Tuning an antibody against a DUF4177 protein

The starting design is an antibody Fv, modelled against a helix of a DUF4177 domain-containing protein from Gemmataceae. Every structure and every effect on binding here is computed, not measured. The heavy chain (HC) and light chain (LC) are each numbered sequentially.

Starting design: VH: EVQLLESGPELVRLGASVKVSCKASGYDFTSSSMYWVKQSHGKSLEWIGYIKLLIDHTSYNQKFKGKATLTVDKSSSTAFMHLNSLTSEDSAVYYCARSNGLLFSSGGDNYWGQGTSVTVSS VL: DIVMTQAAPSVPVTPGESVSISCRSSKSIDDLEGPFYLYWFLQRPGQSPQLLIYRGSNRYSGVPDRFSGSGSGTAFTLRISKVEAEDVGVYYCMQNYMGKSTFGGGTKLDVK

Target: MLRYEYKVLTFYPRGLLLGSKLDTDKMEQVLNEWAEEGWRVLSIFTTQQHYSGTRQVVVILERPRSL

Folding the sequences together gives this model.
Amino acid sequence: MLRYEYKVLTFYPRGLLLGSKLDTDKMEQVLNEWAEEGWRVLSIFTTQQHYSGTRQVVVILERPRSL
Amino acid sequence: EVQLLESGPELVRLGASVKVSCKASGYDFTSSSMYWVKQSHGKSLEWIGYIKLLIDHTSYNQKFKGKATLTVDKSSSTAFMHLNSLTSEDSAVYYCARSNGLLFSSGGDNYWGQGTSVTVSS
Amino acid sequence: DIVMTQAAPSVPVTPGESVSISCRSSKSIDDLEGPFYLYWFLQRPGQSPQLLIYRGSNRYSGVPDRFSGSGSGTAFTLRISKVEAEDVGVYYCMQNYMGKSTFGGGTKLDVK
């Protein structure tokens, strides 16, 4: 039976008067750097601020335990 | 133009320590990764370990855990490798390398320092 | 650890001829897309290593098209067509599966 370990990454869209914008180029770079270490995306979800839209993008990564 | 300039040759005694530096220029040091490689005379290359600055992650080849310690000074764009408890087996040329294209890159930069010769004498 | 073996320590060649350099891994390093984790480096005399081929068959920037990588499973080949005098040096294969890189022992290309 494989056992897994987990890592949580948080990305913050920049808040502007016209809305939030996520730096997807940097997000991709970060995810690929962790993928080289054996991590893969398990789940993604967002958190909400009351009326401002998305506050955080949360990425759960998983990897088989090597030890 | 990307450059990696390593510190000069070292002649050190058995049991001592040495610190090799690698000064980087010509690119965004904090968004890249620095790798260290050992090449013993007449032998192949061995990865020692690396620091992925973008994600603040350091990893070592199991063979070099306890022998090598990798650090960086972001303000001077300089990477360091510290070797402890030196033996004759540690005599080698040591390279720093900025390597991109290991897994997910389609052809980022791959640059190597000139190498630092470390000679351990009795 | 995955052991990379280059059985030939050197290969003699005459300029203008083609040559193949072999590399074997102790276990398969393929994923669904082939030899994704395989790399080739050249170290010319007195110089630092330089990347030639990444992810099995992709030429690094500035590498002439006379260099090509192929193979799958545990057997890999670097082919050099129309060898030139500047191609002299030691060629290393490397694997980087799960960040645990290992190099082959090297094959010296002895250009006459």
């Amino acid at each position: 039976m494989l056992r897994y370990e987990y890592k949580v990454l948080t990305f913050y869209p920049r808040g502007l008067l016209l809305g939030s914008k996520l730096d997807t180029d940097k997000m991709e770079q970060v995810l690929n750097e962790w993928a080289e270490e054996g991590w893969r995306v398990l789940s993604i979800f967002t958190t909400q601020q009351h009326y401002s839209g998305t506050r955080q993008v949360v990425v759960i990564l998983e990897r088989p335990r090597s030890l | 133009e990307v450059q990696l300039l390593e510190s000069g040759p070292e002649l050190v005694r058995l049991g001592a320590s040495v610190k090799v530096s690698c000064k980087a220029s010509g690119y965004d040091f904090t968004s890249s990764s620095m790798y260290w490689v050992k090449q013993s005379h007449g032998k192949s290359l061995e990865w020692i370990g690396y620091i992925k600055l973008l994600i603040d992650h350091t990893s070592y080849n199991q063979k070099f855990k306890g022998k090598a310690t990798l650090t960086v000074d972001k303000s001077s764009s300089t990477a360091f490798m510290h070797l402890n408890s030196l033996t004759s087996e540690d005599s080698a040329v040591y390279y720093c390398a900025r390597s991109n294209g290991l897994l997910f890159s389609s052809g980022g930069d791959n640059y190597w320092g000139q190498g630092t010769s470390v000679t351990v004498s009795s | 650890d995955i052991v990379m073996t280059q059985a030939a320590p050197s290969v003699p060649v005459t300029p203008g001829e083609s040559v193949s350099i072999s590399c074997r891994s102790s276990k398969s390093i393929d994923d669904l897309e082939g030899p994704f984790y395989l790399y080739w480096f050249l170290q010319r005399p007195g110089q630092s290593p330089q990347l030639l081929i990444y992810r099995g068959s992709n030429r690094y920037s500035g590498v002439p098209d006379r260099f090509s990588g192929s193979g799958s499973g545990t057997a890999f080949t670097l082919r050099i067509s129309k060898v030139e005098a500047e191609d002299v040096g030691v060629y290393y294969c490397m694997q980087n599966y799960m960040g645990k890189s290992t190099f082959g022992g090297g094959t010296k290309l002895d250009v006459k």

In CDR-H2, HC Leu54 and Ile55 cover target Gln29, Val30, Glu33 and Trp34. HC Lys52 forms salt bridges with target Glu33, Glu36 and Glu37, while HC Tyr50 and His57 hydrogen-bond to Glu37. In CDR-H3, HC Leu103 and Phe104 lie against target Glu36, and in CDR-L3, LC Met98 meets target Gly38 just past the helix. Each mutant is compared with the baseline, the best design so far.

What happens with HC Y35E, L102Y and L103M together? The mutant ranks far lower. HC Leu103 rested against target Glu36, which Tyr35 and Leu102 only grazed. A new carboxylate could repel that glutamate, but the mutant cannot be placed reliably, so the cause is uncertain.

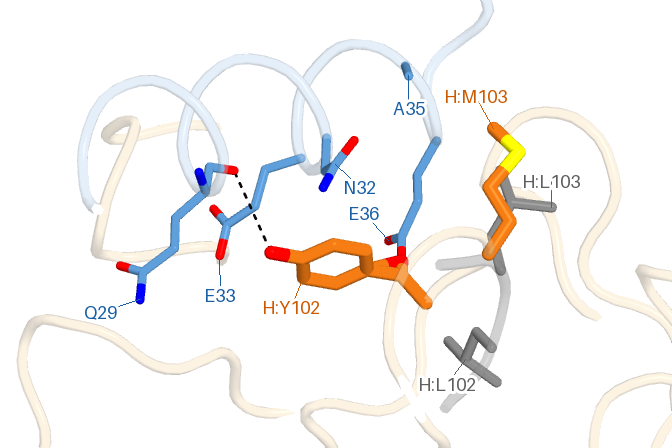
HC L102Y and L103M near target Asn32, Glu33 and Glu36, with old side chains gray, new ones orange and target residues blue. Each close-up shows one of several predicted models, with close polar atoms joined by dashes; some don't hold up in repeat predictions, and the text doesn't count them.

How do HC I55Q and L102F fare? They rank far lower, with no dependable model of the complex. HC Ile55 sat against target Val30, Glu33 and Trp34. Polar glutamine plausibly suits that largely hydrophobic patch poorly, though the ring added near target Glu36 may share the blame.

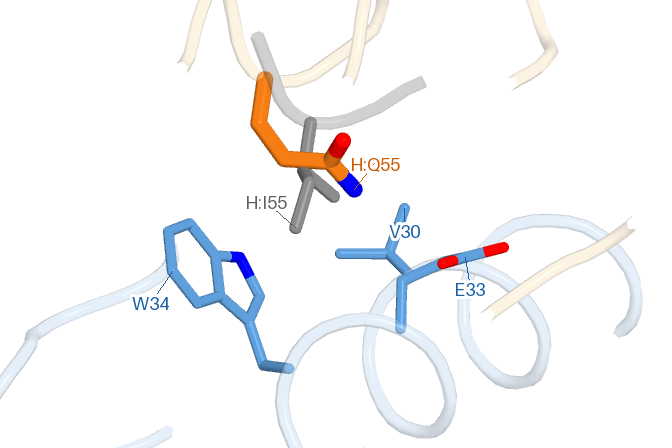
HC I55Q, overlaid on the earlier pose, beside target Val30, Glu33 and Trp34.

What about HC L54Y, L102V and L103S? This mutant also ranks far lower, and its position is uncertain. It replaces the leucines against target Gln29, Val30 and Glu36. Serine offers Glu36 less surface than leucine, but its effect cannot be separated from the others.

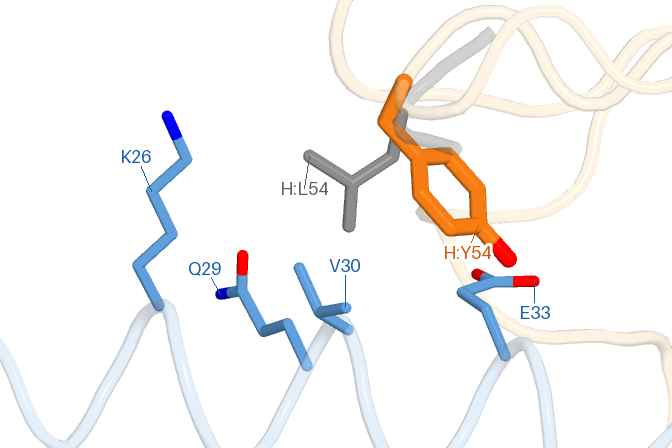
HC L54Y, overlaid on the earlier pose, beside target Lys26, Gln29 and Val30.

Does LC M98Q alone make a difference? The ranking stays about level, and the change is not kept. Glutamine lies against target Gly38 as methionine did, suggesting that this contact accepts a polar side chain of similar length.

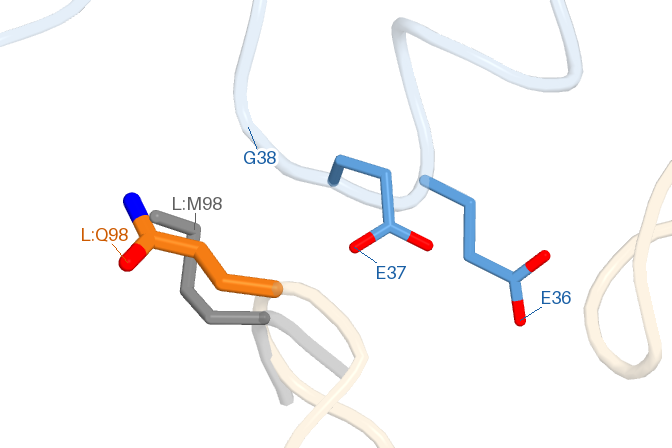
LC M98Q beside target Glu36, Glu37 and Gly38.

Where do HC Y35K, L54F and H57K leave the design? It ranks far lower and finds no trustworthy placement. Lysines might seem suited to an acidic helix, but H57K removes a ring that leaned on target Trp34 and hydrogen-bonded to Glu37. That loss is one possible cause, alongside the changes near target Glu36 and Val30.

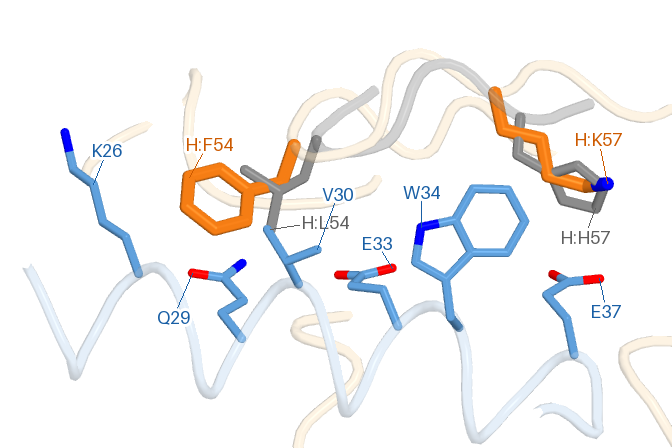
HC L54F and H57K near target Gln29, Val30, Trp34 and Glu37.

What does HC S33D do in CDR-H1? This single change ranks far lower. The serine only brushed target Glu33, so aspartate would bring like charges together. Repulsion is a reasonable inference, although there is no reliable structure to confirm it.

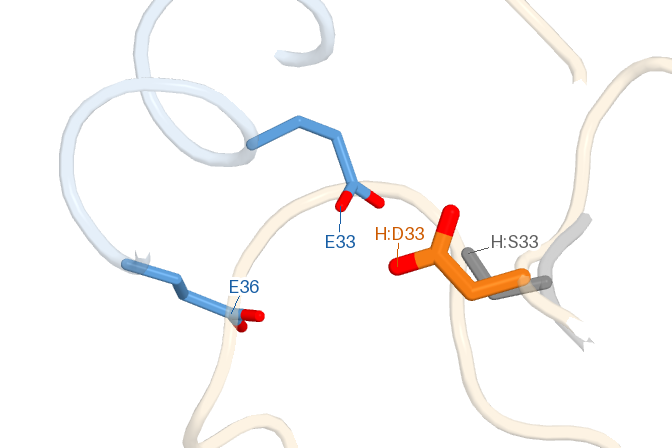
HC S33D, overlaid on the earlier pose, near target Glu33 and Glu36.

What comes of combining HC S31R and L54F with LC M98Q? The mutant ranks higher and becomes the baseline. HC Ser31 had no consistent partner, whereas Arg31 hydrogen-bonds to target Gln29 through both backbone and side chain. HC Phe54 keeps leucine's contacts with target Gln29 and Val30 and extends to Lys26. LC Gln98 still meets target Gly38, while HC Lys52 loses its salt bridge to target Glu33. Since M98Q alone was neutral, the HC pair is the likelier source of the gain.

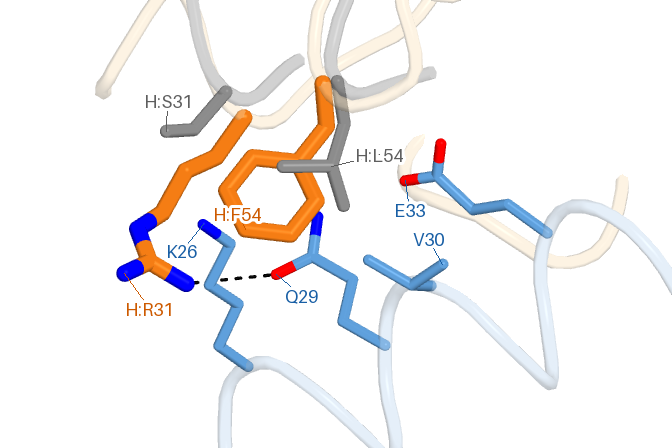
HC S31R and L54F beside target Lys26, Gln29 and Val30.

How does LC E33P in CDR-L1 compare? It ranks higher and is carried forward. The glutamate made no lasting contact, but proline nestles against target Leu2 and Pro64, and LC Gln98 gains a hydrogen bond to the backbone of that Pro64. Nonpolar contact, a stiffer loop and less negative charge could each contribute.

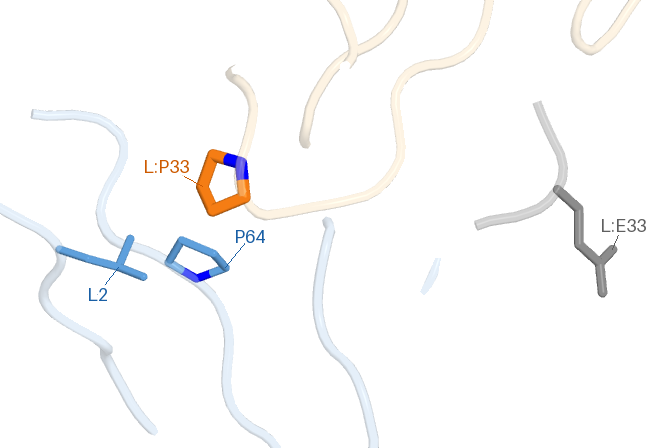
LC E33P near target Leu2 and Pro64, with the old binder overlaid on the new pose.

What if HC I55V removes a single carbon? The design ranks lower. Valine still touches target Val30, Glu33 and Trp34, but neighboring contacts shift. HC Lys52 trades a hydrogen bond to the backbone of target Glu33 for a salt bridge, and HC His57 loses its packing against target Glu37. Isoleucine probably fills this patch better.

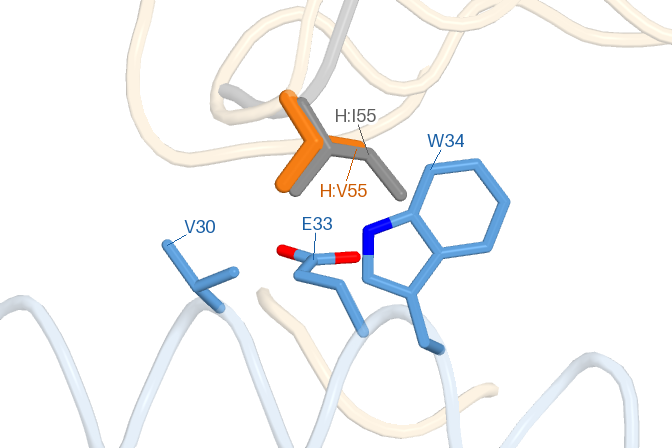
HC I55V beside target Val30, Glu33 and Trp34.

What follows from HC G101H in CDR-H3? The mutant ranks lower. Glycine skimmed target Gln29, Glu33 and Glu36, and histidine merely skims Gln29 and Glu36. The HC Leu102 backbone gains a hydrogen bond to target Glu36, but LC Pro33 leaves target Leu2 and Pro64. The added bulk may shift how the antibody sits.

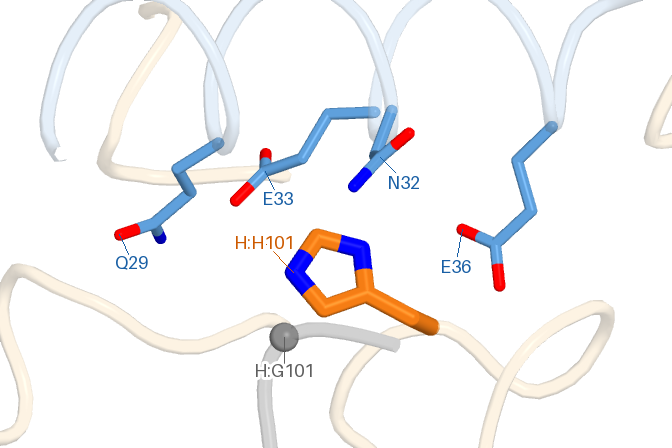
HC G101H near target Gln29, Glu33 and Glu36, with the old binder overlaid on the new pose.

How does HC Y50K fare with LC Q98N and G99Y? The combination ranks far lower and yields no reliable complex. Each replaced residue made a hydrogen bond: HC Tyr50 to target Glu37, LC Gln98 to the backbone of target Pro64, and LC Gly99 to target Glu36, backbone to backbone. Disturbing any of these could matter.

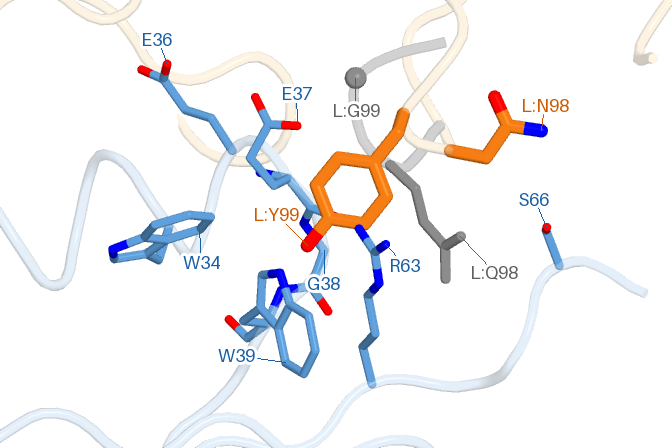
LC Q98N and G99Y, overlaid on the earlier pose, near target Glu36, Glu37, Gly38 and Arg63.

And HC N100D paired with LC K100R? The pair ranks lower. Neither asparagine nor aspartate at HC 100 holds a target contact. LC Lys100 hydrogen-bonded to target Ser66, which arginine hardly reaches, and LC Pro33 loses its contacts too. The visible losses are on the LC, though neither change is isolated.

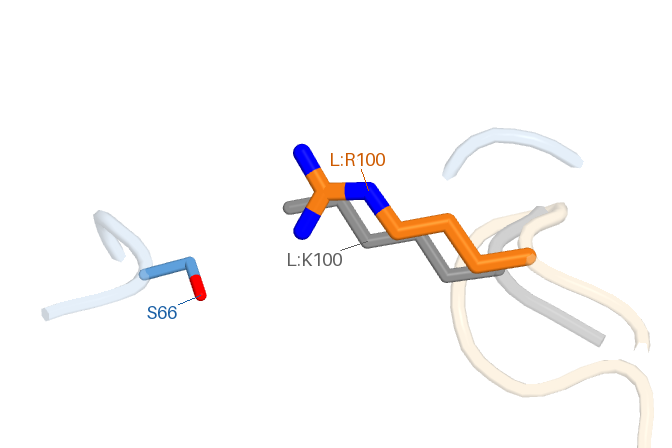
LC K100R beside target Ser66.

What if HC R31S and F54L restore the starting residues? The mutant ranks lower. Serine gives up the hydrogen bonds to target Gln29, and leucine falls short of target Lys26, although HC Lys52 regains its salt bridge to target Glu33. This supports HC Arg31 and Phe54 as a pair.

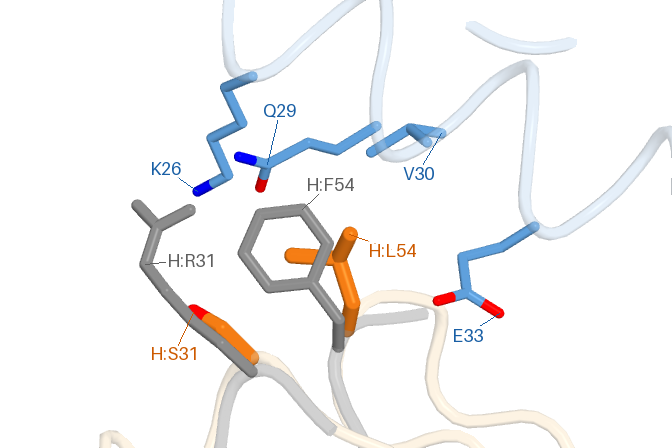
HC R31S and F54L beside target Lys26, Gln29 and Val30.

Where does HC F54L land alongside HC G101Q and LC G99Y? It ranks lower than the baseline. HC Leu54 covers phenylalanine's partners here, and HC Gln101 only grazes target Glu36. LC Tyr99 swaps glycine's backbone bond to Glu36 for a hydrogen bond to the backbone of target Ala35 and packing along Ala35 to Glu37. Meanwhile, LC Pro33 and Gln98 lose their hold on target Pro64, so local gains may be offset elsewhere.

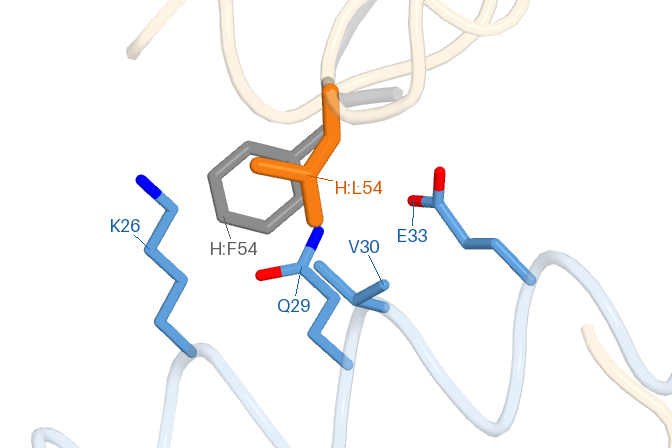
HC F54L near target Lys26, Gln29, Val30 and Glu33.

What does HC F54L do by itself? It ranks lower, which isolates a benefit of phenylalanine. Leucine here touches the same target Lys26, Gln29 and Val30, and HC Lys52 regains its bridge to target Glu33, so the contacts do not explain the drop. The broader ring may simply cover this surface better.

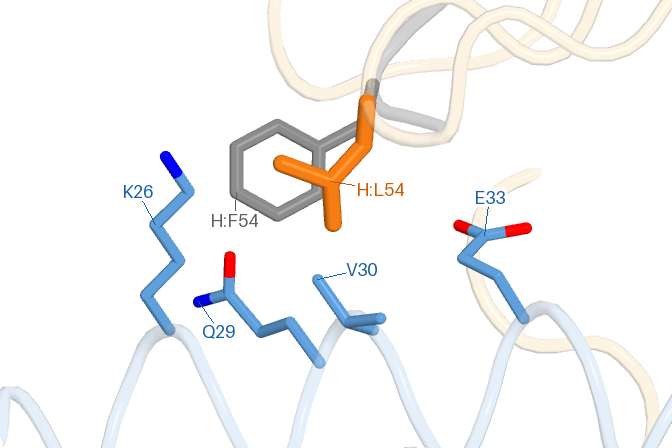
HC F54L beside target Lys26, Gln29 and Val30.

How do HC Y50H and N100D work together? They rank higher, and both enter the baseline. HC His50 keeps the hydrogen bond to target Glu37 without tyrosine's packing, while HC Asp100 has no regular partner. HC Lys52, Phe54 and Phe104 gain packing against target Glu37, Glu33 and Asn32, respectively. However, HC Lys52 loses its bond to the target Glu33 backbone, and LC Pro33 loses its contacts. The smaller ring may let the HC settle against the helix, but the credit belongs to the pair.

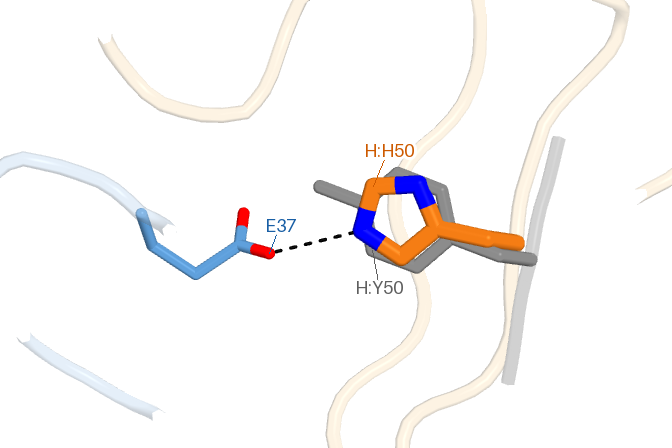
HC Y50H beside target Glu37.

What is the effect of reversing a charge with LC K100E? The mutant ranks about the same, and the baseline stands. In this baseline LC Lys100 no longer holds target Ser66, and glutamate finds no partner either, which probably explains the indifference.

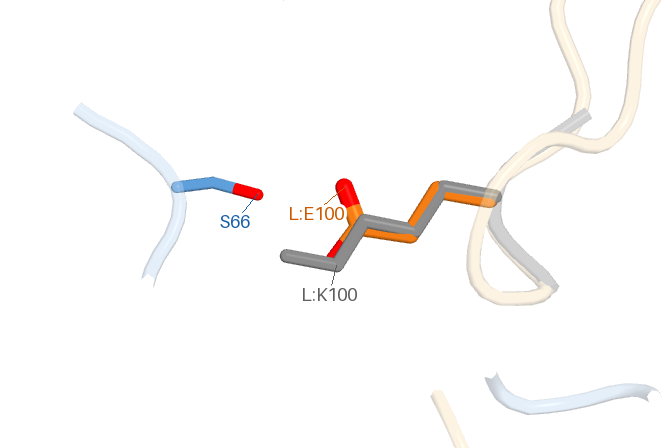
LC K100E near target Ser66.

What happens when HC H50Y and LC Q98M are combined with HC G101S? The design ranks far lower, with its placement unresolved. Methionine cannot reproduce a glutamine side chain's hydrogen bond to the target Pro64 backbone, and the HC changes add bulk near target Glu36 and Glu37. Both restored residues were tolerated in the starting design, so the serine or the combination may be responsible.

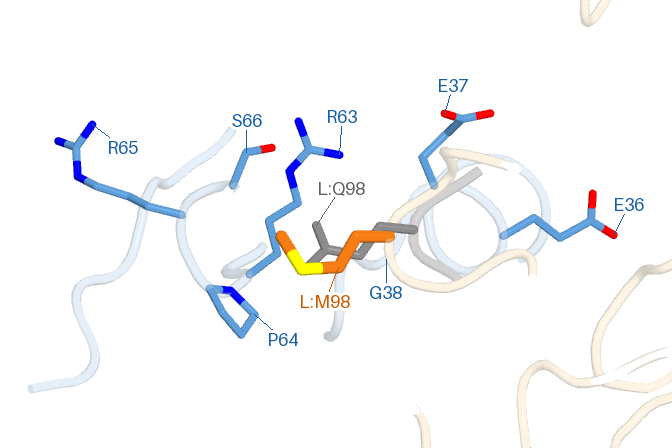
LC Q98M near target Gly38, Arg63 and Pro64.

The best design overall carries HC S31R, Y50H, L54F and N100D with LC E33P and M98Q. It ranks far higher than the start, and its interface is predicted with confidence.

Final design: VH: EVQLLESGPELVRLGASVKVSCKASGYDFTRSSMYWVKQSHGKSLEWIGHIKLFIDHTSYNQKFKGKATLTVDKSSSTAFMHLNSLTSEDSAVYYCARSDGLLFSSGGDNYWGQGTSVTVSS VL: DIVMTQAAPSVPVTPGESVSISCRSSKSIDDLPGPFYLYWFLQRPGQSPQLLIYRGSNRYSGVPDRFSGSGSGTAFTLRISKVEAEDVGVYYCMQNYQGKSTFGGGTKLDVK

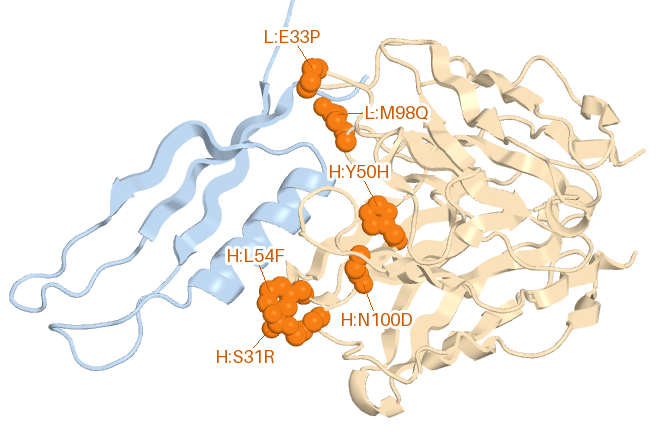
The final complex, with the target pale blue, the binder pale orange and side chains that differ from the start as orange spheres.

The predictions favor a binder that covers the helix's nonpolar surface and offers hydrogen-bond donors and positive charge to its glutamates. CDR-H2 carries much of this interface. Phenylalanine is preferred to leucine at HC 54, across target Lys26 to Glu33, and isoleucine to valine at HC 55, against target Val30 and Trp34. HC Lys52 pairs with target Glu36 and Glu37, and histidines at HC 50 and 57 hydrogen-bond to Glu37.

Around that core, hydrophobic HC Leu103 and Phe104 cover target Glu36, HC Arg31 bonds to target Gln29, and LC Gln98 and Gly99 bond to the target backbone at Pro64 and Glu36, though none is shown to help on its own. Proline is favored over glutamate at LC 33, even though its contacts do not persist in the final model. The predictions argue against aspartate at HC 33, near the target's glutamates, and against smaller side chains at HC 54 or 55. They also favor keeping HC Gly101, since every mutant that replaces it ranks lower.